# Side-chain changes in a minibinder against a STAS domain-containing protein

The target was a STAS domain-containing protein from Sulfurimonas sp.

Target sequence: MLKIQRDYNDEYIVYKCMGSMNVNDLEKFESMIQEDIAKTYAFIFSFRYLHNIDADAVKFLHEVYVLGVNNACEMIISGLNMQVAIMIEVFRTDKLYTVKKNLIDAKEMLDSGYDEALYYS

Starting binder sequence: NEEKEEEAKELFEYLKKELEELKEKVKDNPNFKQRVDVIFRKLELALESKNPLRPLERLYGRIEHLMEEIEEEQESQ

In silico complex, binder last:
């Protein structure tokens, strides 16, 4: 069963995903994302306490990436254990999402990358 | 900080002008038009932030990506 805790600020929302993610969790997961995506600029999915993920859930993460593109939201994944990392690599989900080692690194990337964006011309 | 507020206002007006030009460019493409409209709403939302510069800078990057996609779509037609 998947549990999600949200932690947010004015710039991004962190979804702390805990337990396991499979096909039975996807409707709730999508509903939460649809509710939040209009109100933020990036999602960090923290999988630190996510023990496993099935193929249907990984395929759904590709649909979430497309939602991000269509809604001007960056999509980041962090905290992969071995099983989840293998699934992410097998399905090439790491070619879509930015993958960070942990939540701290993901936040640092979002917090620091905008200094370069100030060089607009 | 008054300096950062001025920078945010300048960036907001710059991005707003860019979005207005994009909206006209894509008016006949419903998918791109909807994506531009989403960014307009988020642009206004950014002004409610404690530090508007940061969400505005994120939107700048999203606008650049959208412009690239629009150009690719038009070149493939």
């Amino acid at each position: 069963m998947l549990k999600i805790q949200r932690d947010y600020n004015d710039e991004y929302i962190v979804y702390k995903c805990m337990g396991s993610m499979n096909v039975n969790d996807l409707e709730k997961f999508e509903s939460m994302i649809q509710e939040d995506i209009a109100k933020t600029y990036a999602f960090i999915f923290s999988f630190r306490y996510l023990h496993n993920i099935d193929a249907d859930a990984v395929k759904f993460l590709h649909e979430v990436y497309v939602l991000g593109v269509n809604n001007a939201c960056e999509m980041i994944i962090s905290g992969l254990n071995m099983q989840v990392a293998i699934m992410i690599e097998v399905f090439r989900t790491d070619k879509l999402y930015t993958v960070k080692k942990n939540l701290i690194d993901a936040k640092e990337m979002l917090d620091s990358g905008y200094d370069e964006a100030l060089y607009y011309s | 900080n008054e300096e950062k507020e001025e920078e945010a206002k300048e960036l907001f007006e710059y991005l707003k002008k860019e979005l207005e030009e994009l909206k006209e460019k894509v008016k006949d493409n419903p998918n791109f038009k909807q994506r531009v409209d989403v960014i307009f709403r988020k642009l206004e939302l950014a002004l409610e932030s404690k530090n508007p510069l940061r969400p505005l800078e994120r939107l700048y990057g999203r606008i650049e990506h959208l412009m690239e996609e629009i150009e690719e779509e038009q070149e493939s037609q």

All structures and binding outcomes below were predicted by computation, and none was measured.

## Trial 1

S49P replaced a loop serine hydrogen-bonded to target Asp10, and R58T a helix 3 arginine salt-bridged to target Glu11 and Glu74. In short, predicted binding was far worse. No reliable binding arrangement emerged, possibly because neither replacement could reproduce those polar interactions.

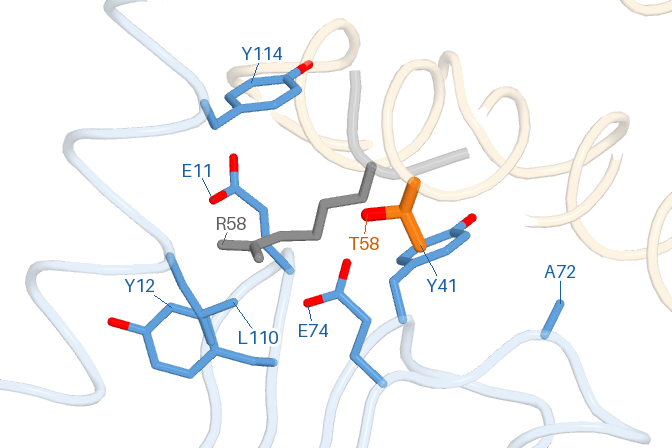
R58T near target Glu11 and Glu74, with the old side chain gray, the new one orange and target residues blue. Throughout, dashed lines are the polar contacts of just the one model drawn; some don't hold up in repeat predictions, and the text doesn't count them.

## Trial 2

L11K lay outside the interface, E57D shortened a glutamate touching target Tyr114 and Leu118, and R62L replaced an arginine paired with target Glu74. The binder bearing them was predicted to underperform the starting design. Asp57 only grazed target Tyr119, while Leu62 still touched target Ala72 but lacked the salt bridge. Either loss may have contributed.

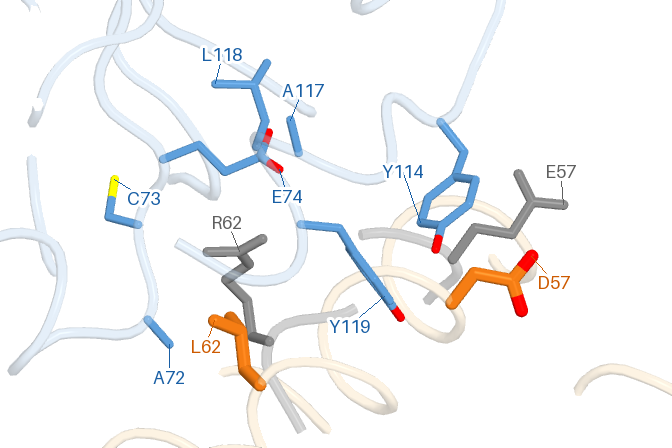
R62L and E57D near target Ala72, Glu74, Tyr114 and Tyr119.

## Trial 3

K50Y, P55L and Y60M altered residues that contacted target Asp10, Tyr41 and Ala117, respectively. Under these changes, predicted affinity fell below that of the starting design. Tyr50 hydrogen-bonded to target Asp36 and Lys39, but Met60 found no stable partner, and the binder shifted, rearranging its helix 2 contacts. The new bonds apparently did not compensate.

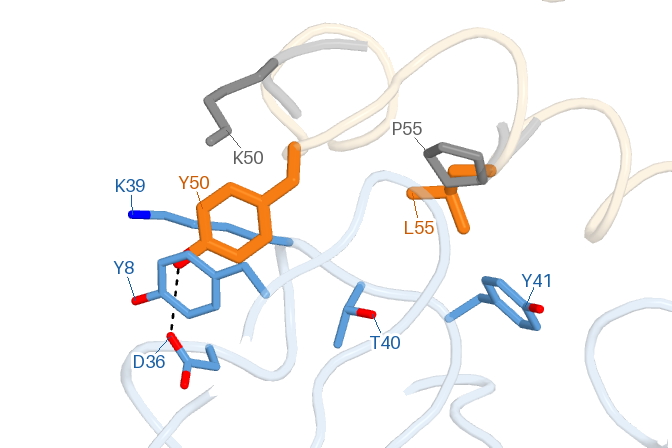
K50Y and P55L near target Asp36, Lys39 and Tyr41, with the old binder superimposed on the new pose.

## Trial 4

K42I replaced a helix 2 lysine hydrogen-bonded to the target backbone at Ile37, Thr40 and Asn71. R54E reversed a charge paired with target Glu11 and Asp111, and Y60H altered a ring touching target Ala117. Engineered into the starting design, they greatly loosened predicted binding. The complex could not be modelled with confidence. Plausibly, isoleucine could not supply the hydrogen bonds and glutamate was repelled by its acidic neighbors.

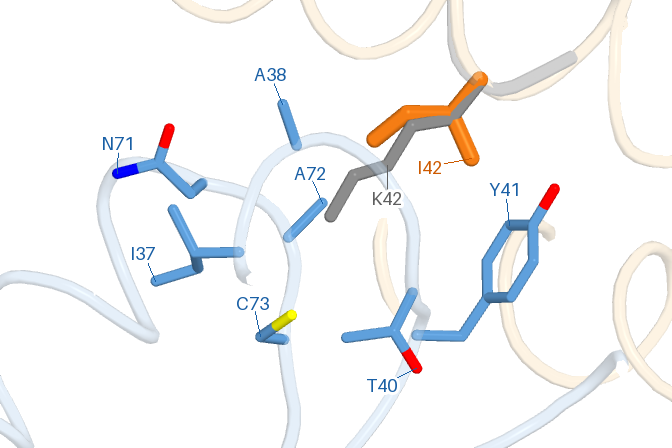
K42I near target Ile37, Thr40 and Asn71, with the variant superimposed on the earlier pose.

## Trial 5

K4V and K9Q lay in helix 1, outside the interface, while E57Q neutralized the glutamate touching target Tyr114 and Leu118. Introduced into the starting binder, they improved predicted binding and were all carried forward. Gln57 still touched target Tyr114, and the others made no lasting contact. Removing a negative charge near an acidic surface may have helped, but the contacts did not explain the gain.

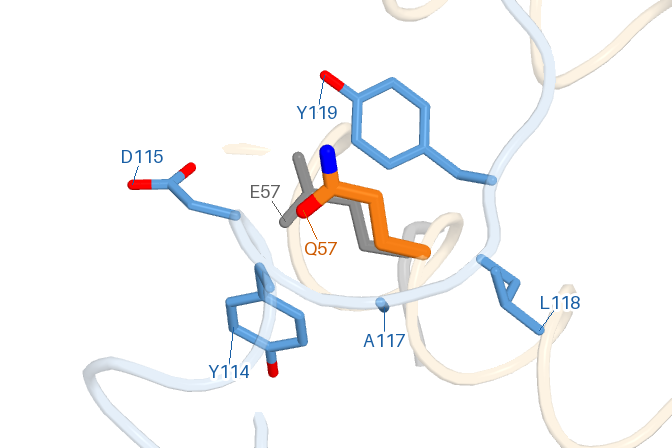
E57Q near target Tyr114, Asp115 and Leu118.

## Trial 6

R54W replaced the helix 3 arginine salt-bridged to target Glu11 and Asp111, and Y60E a tyrosine that no longer had a stable partner. In a word, the prediction was better, and both changes joined the best design so far. The binder shifted, and Trp54 lay against target Glu11, Tyr12, Tyr41 and Leu110, hydrogen-bonding to that leucine's backbone. The broad indole ring probably suited this partly aromatic patch, although R54W was not tested alone.

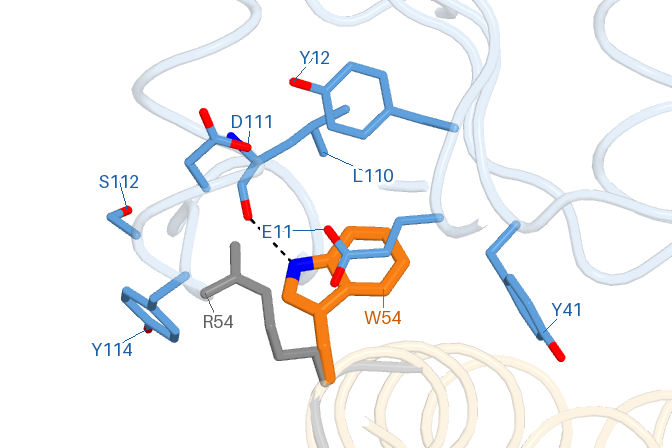
R54W near target Glu11, Tyr12, Tyr41 and Leu110.

## Trial 7

W54R removed the tryptophan from that patch, P55I replaced a proline resting on target Tyr41, and R62F an arginine touching target Ala72 and Glu74. This binder was predicted to underperform the best design so far by a wide margin. Arg54 returned to target Glu11 and Asp111, while Ile55 and Phe62 additionally reached target Glu11 and Cys73, respectively. Losing the tryptophan's packing may have outweighed these additions.

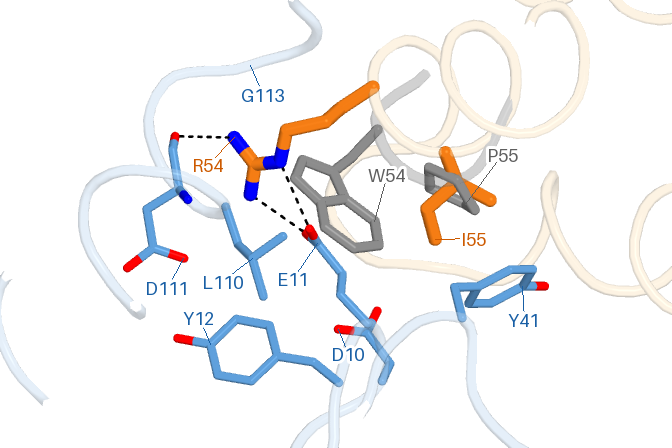
W54R and P55I near target Glu11, Tyr12, Tyr41 and Asp111.

## Trial 8

W54R and P55I again replaced residues touching target Tyr41, this time with binder Arg62 retained. Under this pair, predicted affinity dropped far below that of the best design so far. Arg54 formed salt bridges with target Glu11 and Asp115, but binder Ser49 lost its hydrogen bond to target Asp10. A large decline therefore did not require R62F.

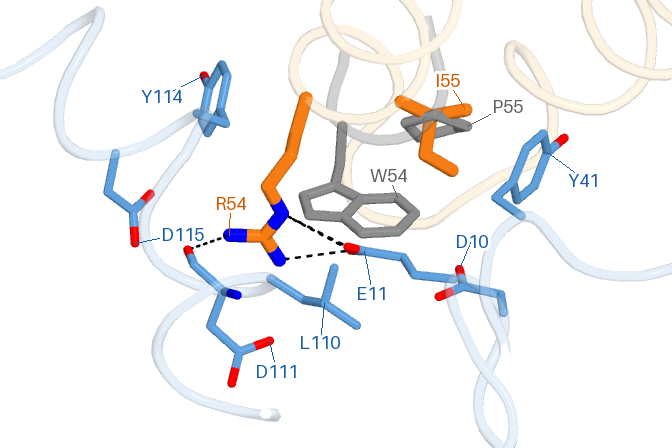
W54R and P55I near target Glu11, Tyr41 and Asp115.

## Trial 9

A46M enlarged a helix 2 alanine whose backbone hydrogen-bonded to target Tyr41. R58A truncated the arginine now bonded to target Glu74 and the Gly113 backbone. Built into the best design so far, they sharply weakened predicted binding. No dependable placement was found, which could reflect crowding by methionine, loss of the salt bridge, or both.

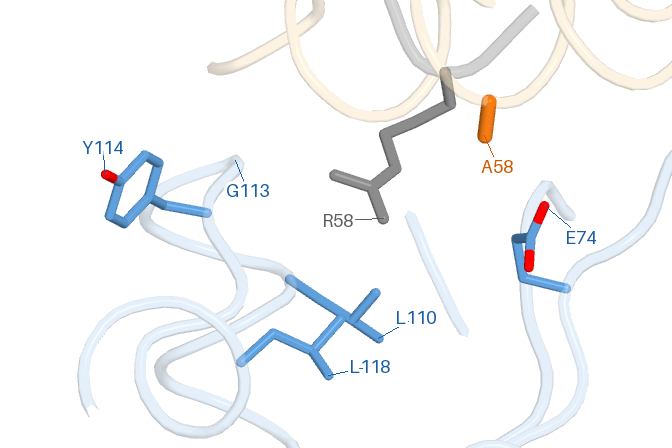
R58A near target Glu74 and Gly113.

## Trial 10

L45K replaced a helix 2 leucine lying against target Lys39, and A46Q the alanine beside target Tyr41. Introduced into the best design so far, they were a major setback for predicted binding. The binder's position became uncertain. The new lysine may have been repelled by target Lys39, and glutamine may have been too large for such a close approach.

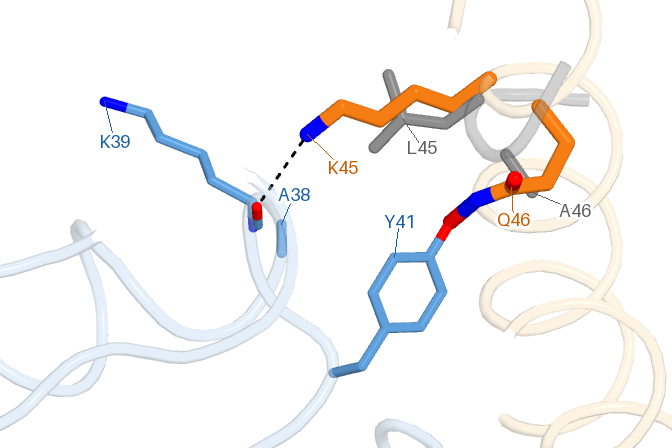
L45K and A46Q near target Ala38, Lys39 and Tyr41.

## Trial 11

E7M lay outside the interface, W54R replaced the tryptophan against target Tyr12 and Tyr41, and R62F the arginine against target Ala72 and Glu74. Put briefly, the prediction was far worse than for the best design so far. Arg54 paired with target Glu11 and Asp111 and kept the hydrogen bond to target Leu110, but left both tyrosines. This suggested that the tryptophan offered more than its hydrogen bond.

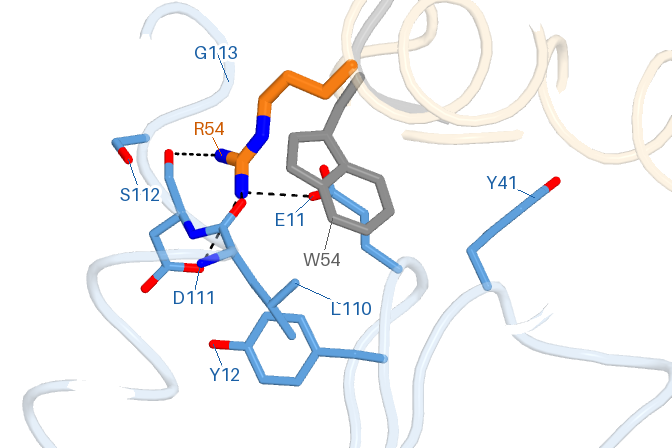
W54R near target Tyr12, Tyr41, Leu110 and Asp111.

## Trial 12

W54R and P55L altered neighbors of target Tyr41, and R62F a neighbor of target Ala72 and Glu74. The binder bearing them was predicted to underperform the best design so far. Arg54 again missed the tyrosines, and binder Ser49 and Arg58 lost their bonds to target Asp10 and Glu74, respectively. These losses probably hurt, though the contacts did not explain why the decline was milder than in trial 7.

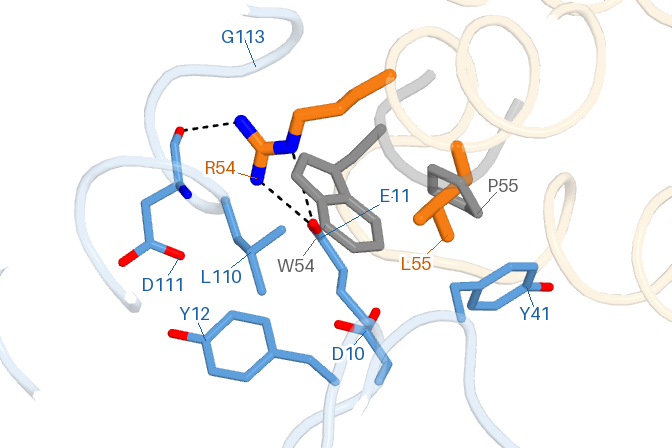
W54R and P55L near target Asp10, Glu11 and Tyr41.

## Trial 13

L45A shortened the leucine against target Lys39, alongside W54R at the target's tyrosine patch and R62F beside target Ala72. With these changes, modelled affinity fell steeply from the best design so far. Ala45 merely brushed target Tyr41, and Arg54 paired with target Glu11 and Asp111. Reduced nonpolar packing at both positions was a plausible cause.

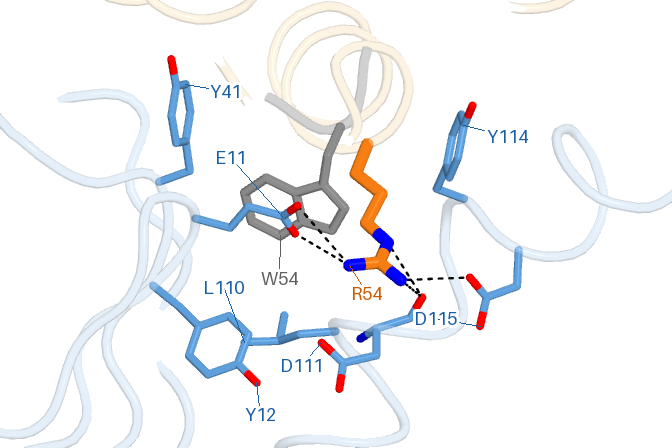
W54R near target Glu11, Tyr41 and Asp111.

## Trial 14

R58N replaced the arginine bonded to target Glu74 and Gly113, and E64F a glutamate without a stable target partner. Engineered into the best design so far, they greatly loosened predicted binding. Asn58 only skimmed target Tyr41 and Glu74, while binder Ser49 and Trp54 lost their interactions with target Asp10 and Tyr12, respectively. Short, neutral asparagine probably could not anchor the helix as arginine had.

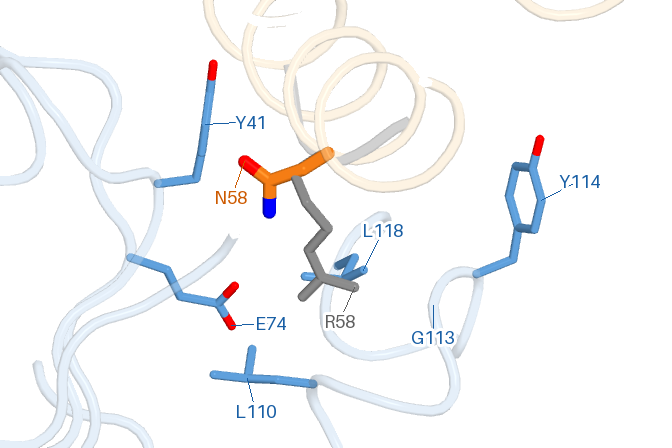
R58N near target Tyr41, Glu74 and Gly113.

## Trial 15

V4I lay outside the interface, K50P replaced a loop lysine whose backbone hydrogen-bonded to target Asp10, and P55L the proline on target Tyr41. Added to the best design so far, they were a large setback for predicted binding. Pro50 touched target Asp10, but the loop's hydrogen bonds there disappeared. Leu55 contacted target Glu11 and Tyr41, while binder Trp54 lost both tyrosines. Proline's missing amide hydrogen and leucine's bulk may both have contributed.

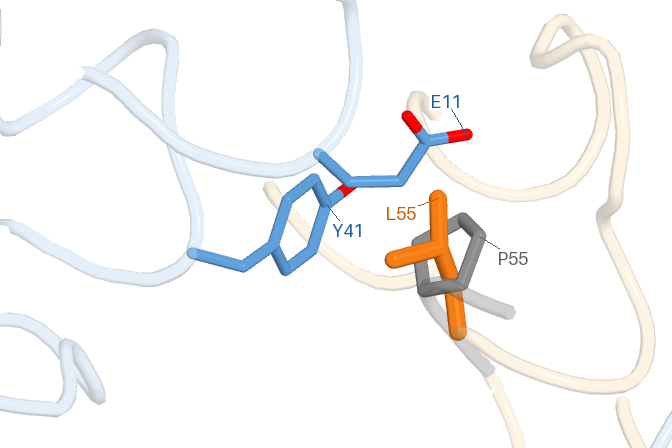
P55L near target Glu11 and Tyr41.

## Trial 16

N1S and E44N altered residues without lasting target contacts, and R62F the arginine against target Ala72 and Glu74. In a word, the prediction was worse than for the best design so far. Phe62 additionally touched target Cys73, but binder Trp54 parted from target Tyr12. As with leucine in trial 2, losing a positive charge near target Glu74 was a possible cause, though never isolated.

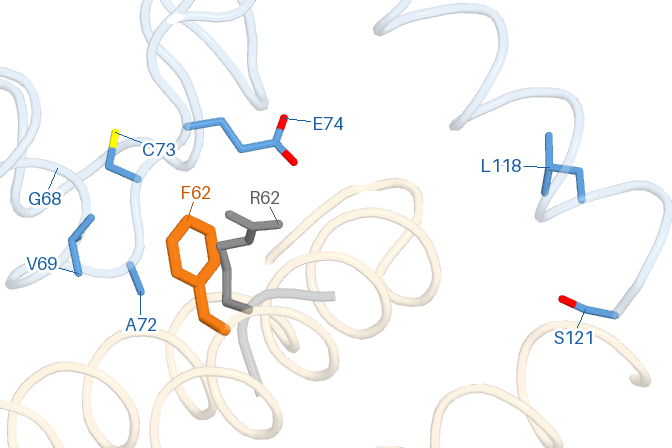
R62F near target Ala72, Cys73 and Glu74.

## Trial 17

P55R replaced the proline on target Tyr41, R58A the arginine paired with target Glu74, and E68D a glutamate outside the interface. The resulting binder was predicted to fall far short of the best design so far. No credible complex emerged. Every variant lacking binder Arg58 had fared much worse, which implicated its loss, although the bulky Arg55 may also have interfered.

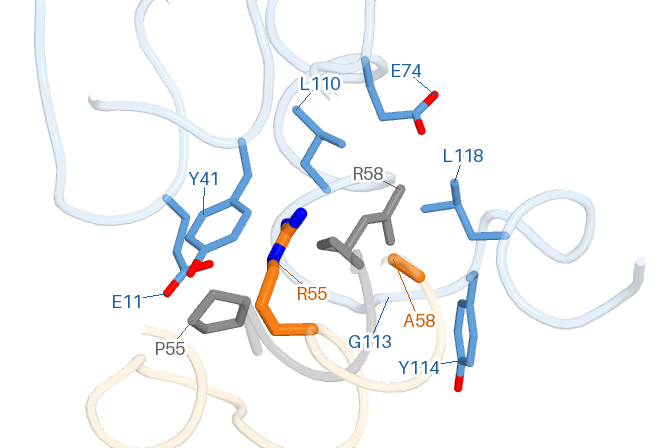
R58A and P55R near target Glu11, Tyr41 and Glu74.

## Trial 18

K42L replaced the lysine bonded to the target backbone at Ile37, Thr40 and Asn71, and E69T a glutamate that grazed target Val69. Under these changes, predicted affinity dropped far below that of the best design so far. The binder adopted a different pose, with Leu42 against target Ala72 and Glu74. Like isoleucine, leucine lacks the amino group that probably held helix 2 in place.

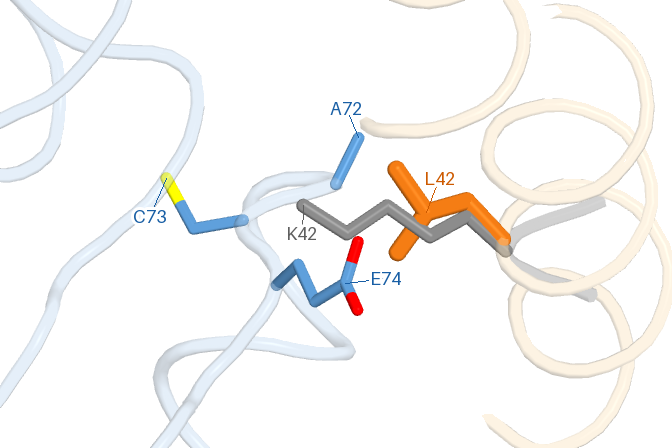
K42L near target Ala72, Cys73 and Glu74, with the old binder superimposed on the new pose.

## Best design and predicted preferences

The best design overall came from trial 6 and carried K4V, K9Q, R54W, E57Q and Y60E. Its interface was modelled confidently, and its predicted binding was far better than that of the starting design.

Final binder sequence: NEEVEEEAQELFEYLKKELEELKEKVKDNPNFKQRVDVIFRKLELALESKNPLWPLQRLEGRIEHLMEEIEEEQESQ

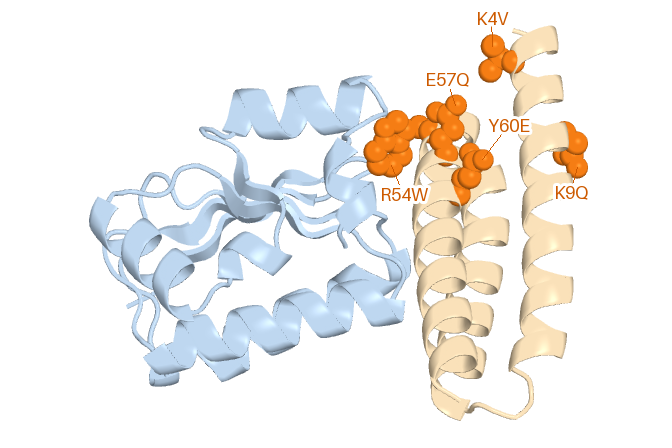
The final complex, with the target pale blue, the binder pale orange and side chains differing from the start as orange spheres.

Because every trial combined changes, the roles of individual residues remained inferences. On binder helix 2, the predictions favored Lys42 donating hydrogen bonds to the target backbone, nonpolar Leu45 against target Lys39, and small Ala46 beside target Tyr41. In the following loop, they favored Ser49 and Lys50, whose hydrogen bonds engaged target Asp10. On helix 3, they favored a large aromatic residue, Trp54, against target Tyr12, Tyr41 and Leu110, with compact Pro55 beside it and long, positive Arg58 and Arg62 near target Glu74. Binder Arg35, Val38 and Leu59 also touched the target but were never varied.

The predictions disfavored designs with aliphatic residues at binder position 42, lysine or alanine at 45, bulkier residues at 46 or 55, proline at 49 or 50, or uncharged residues at 58 or 62. They also disfavored every design that restored arginine at binder position 54, suggesting that this patch preferred aromatic packing to additional salt bridges.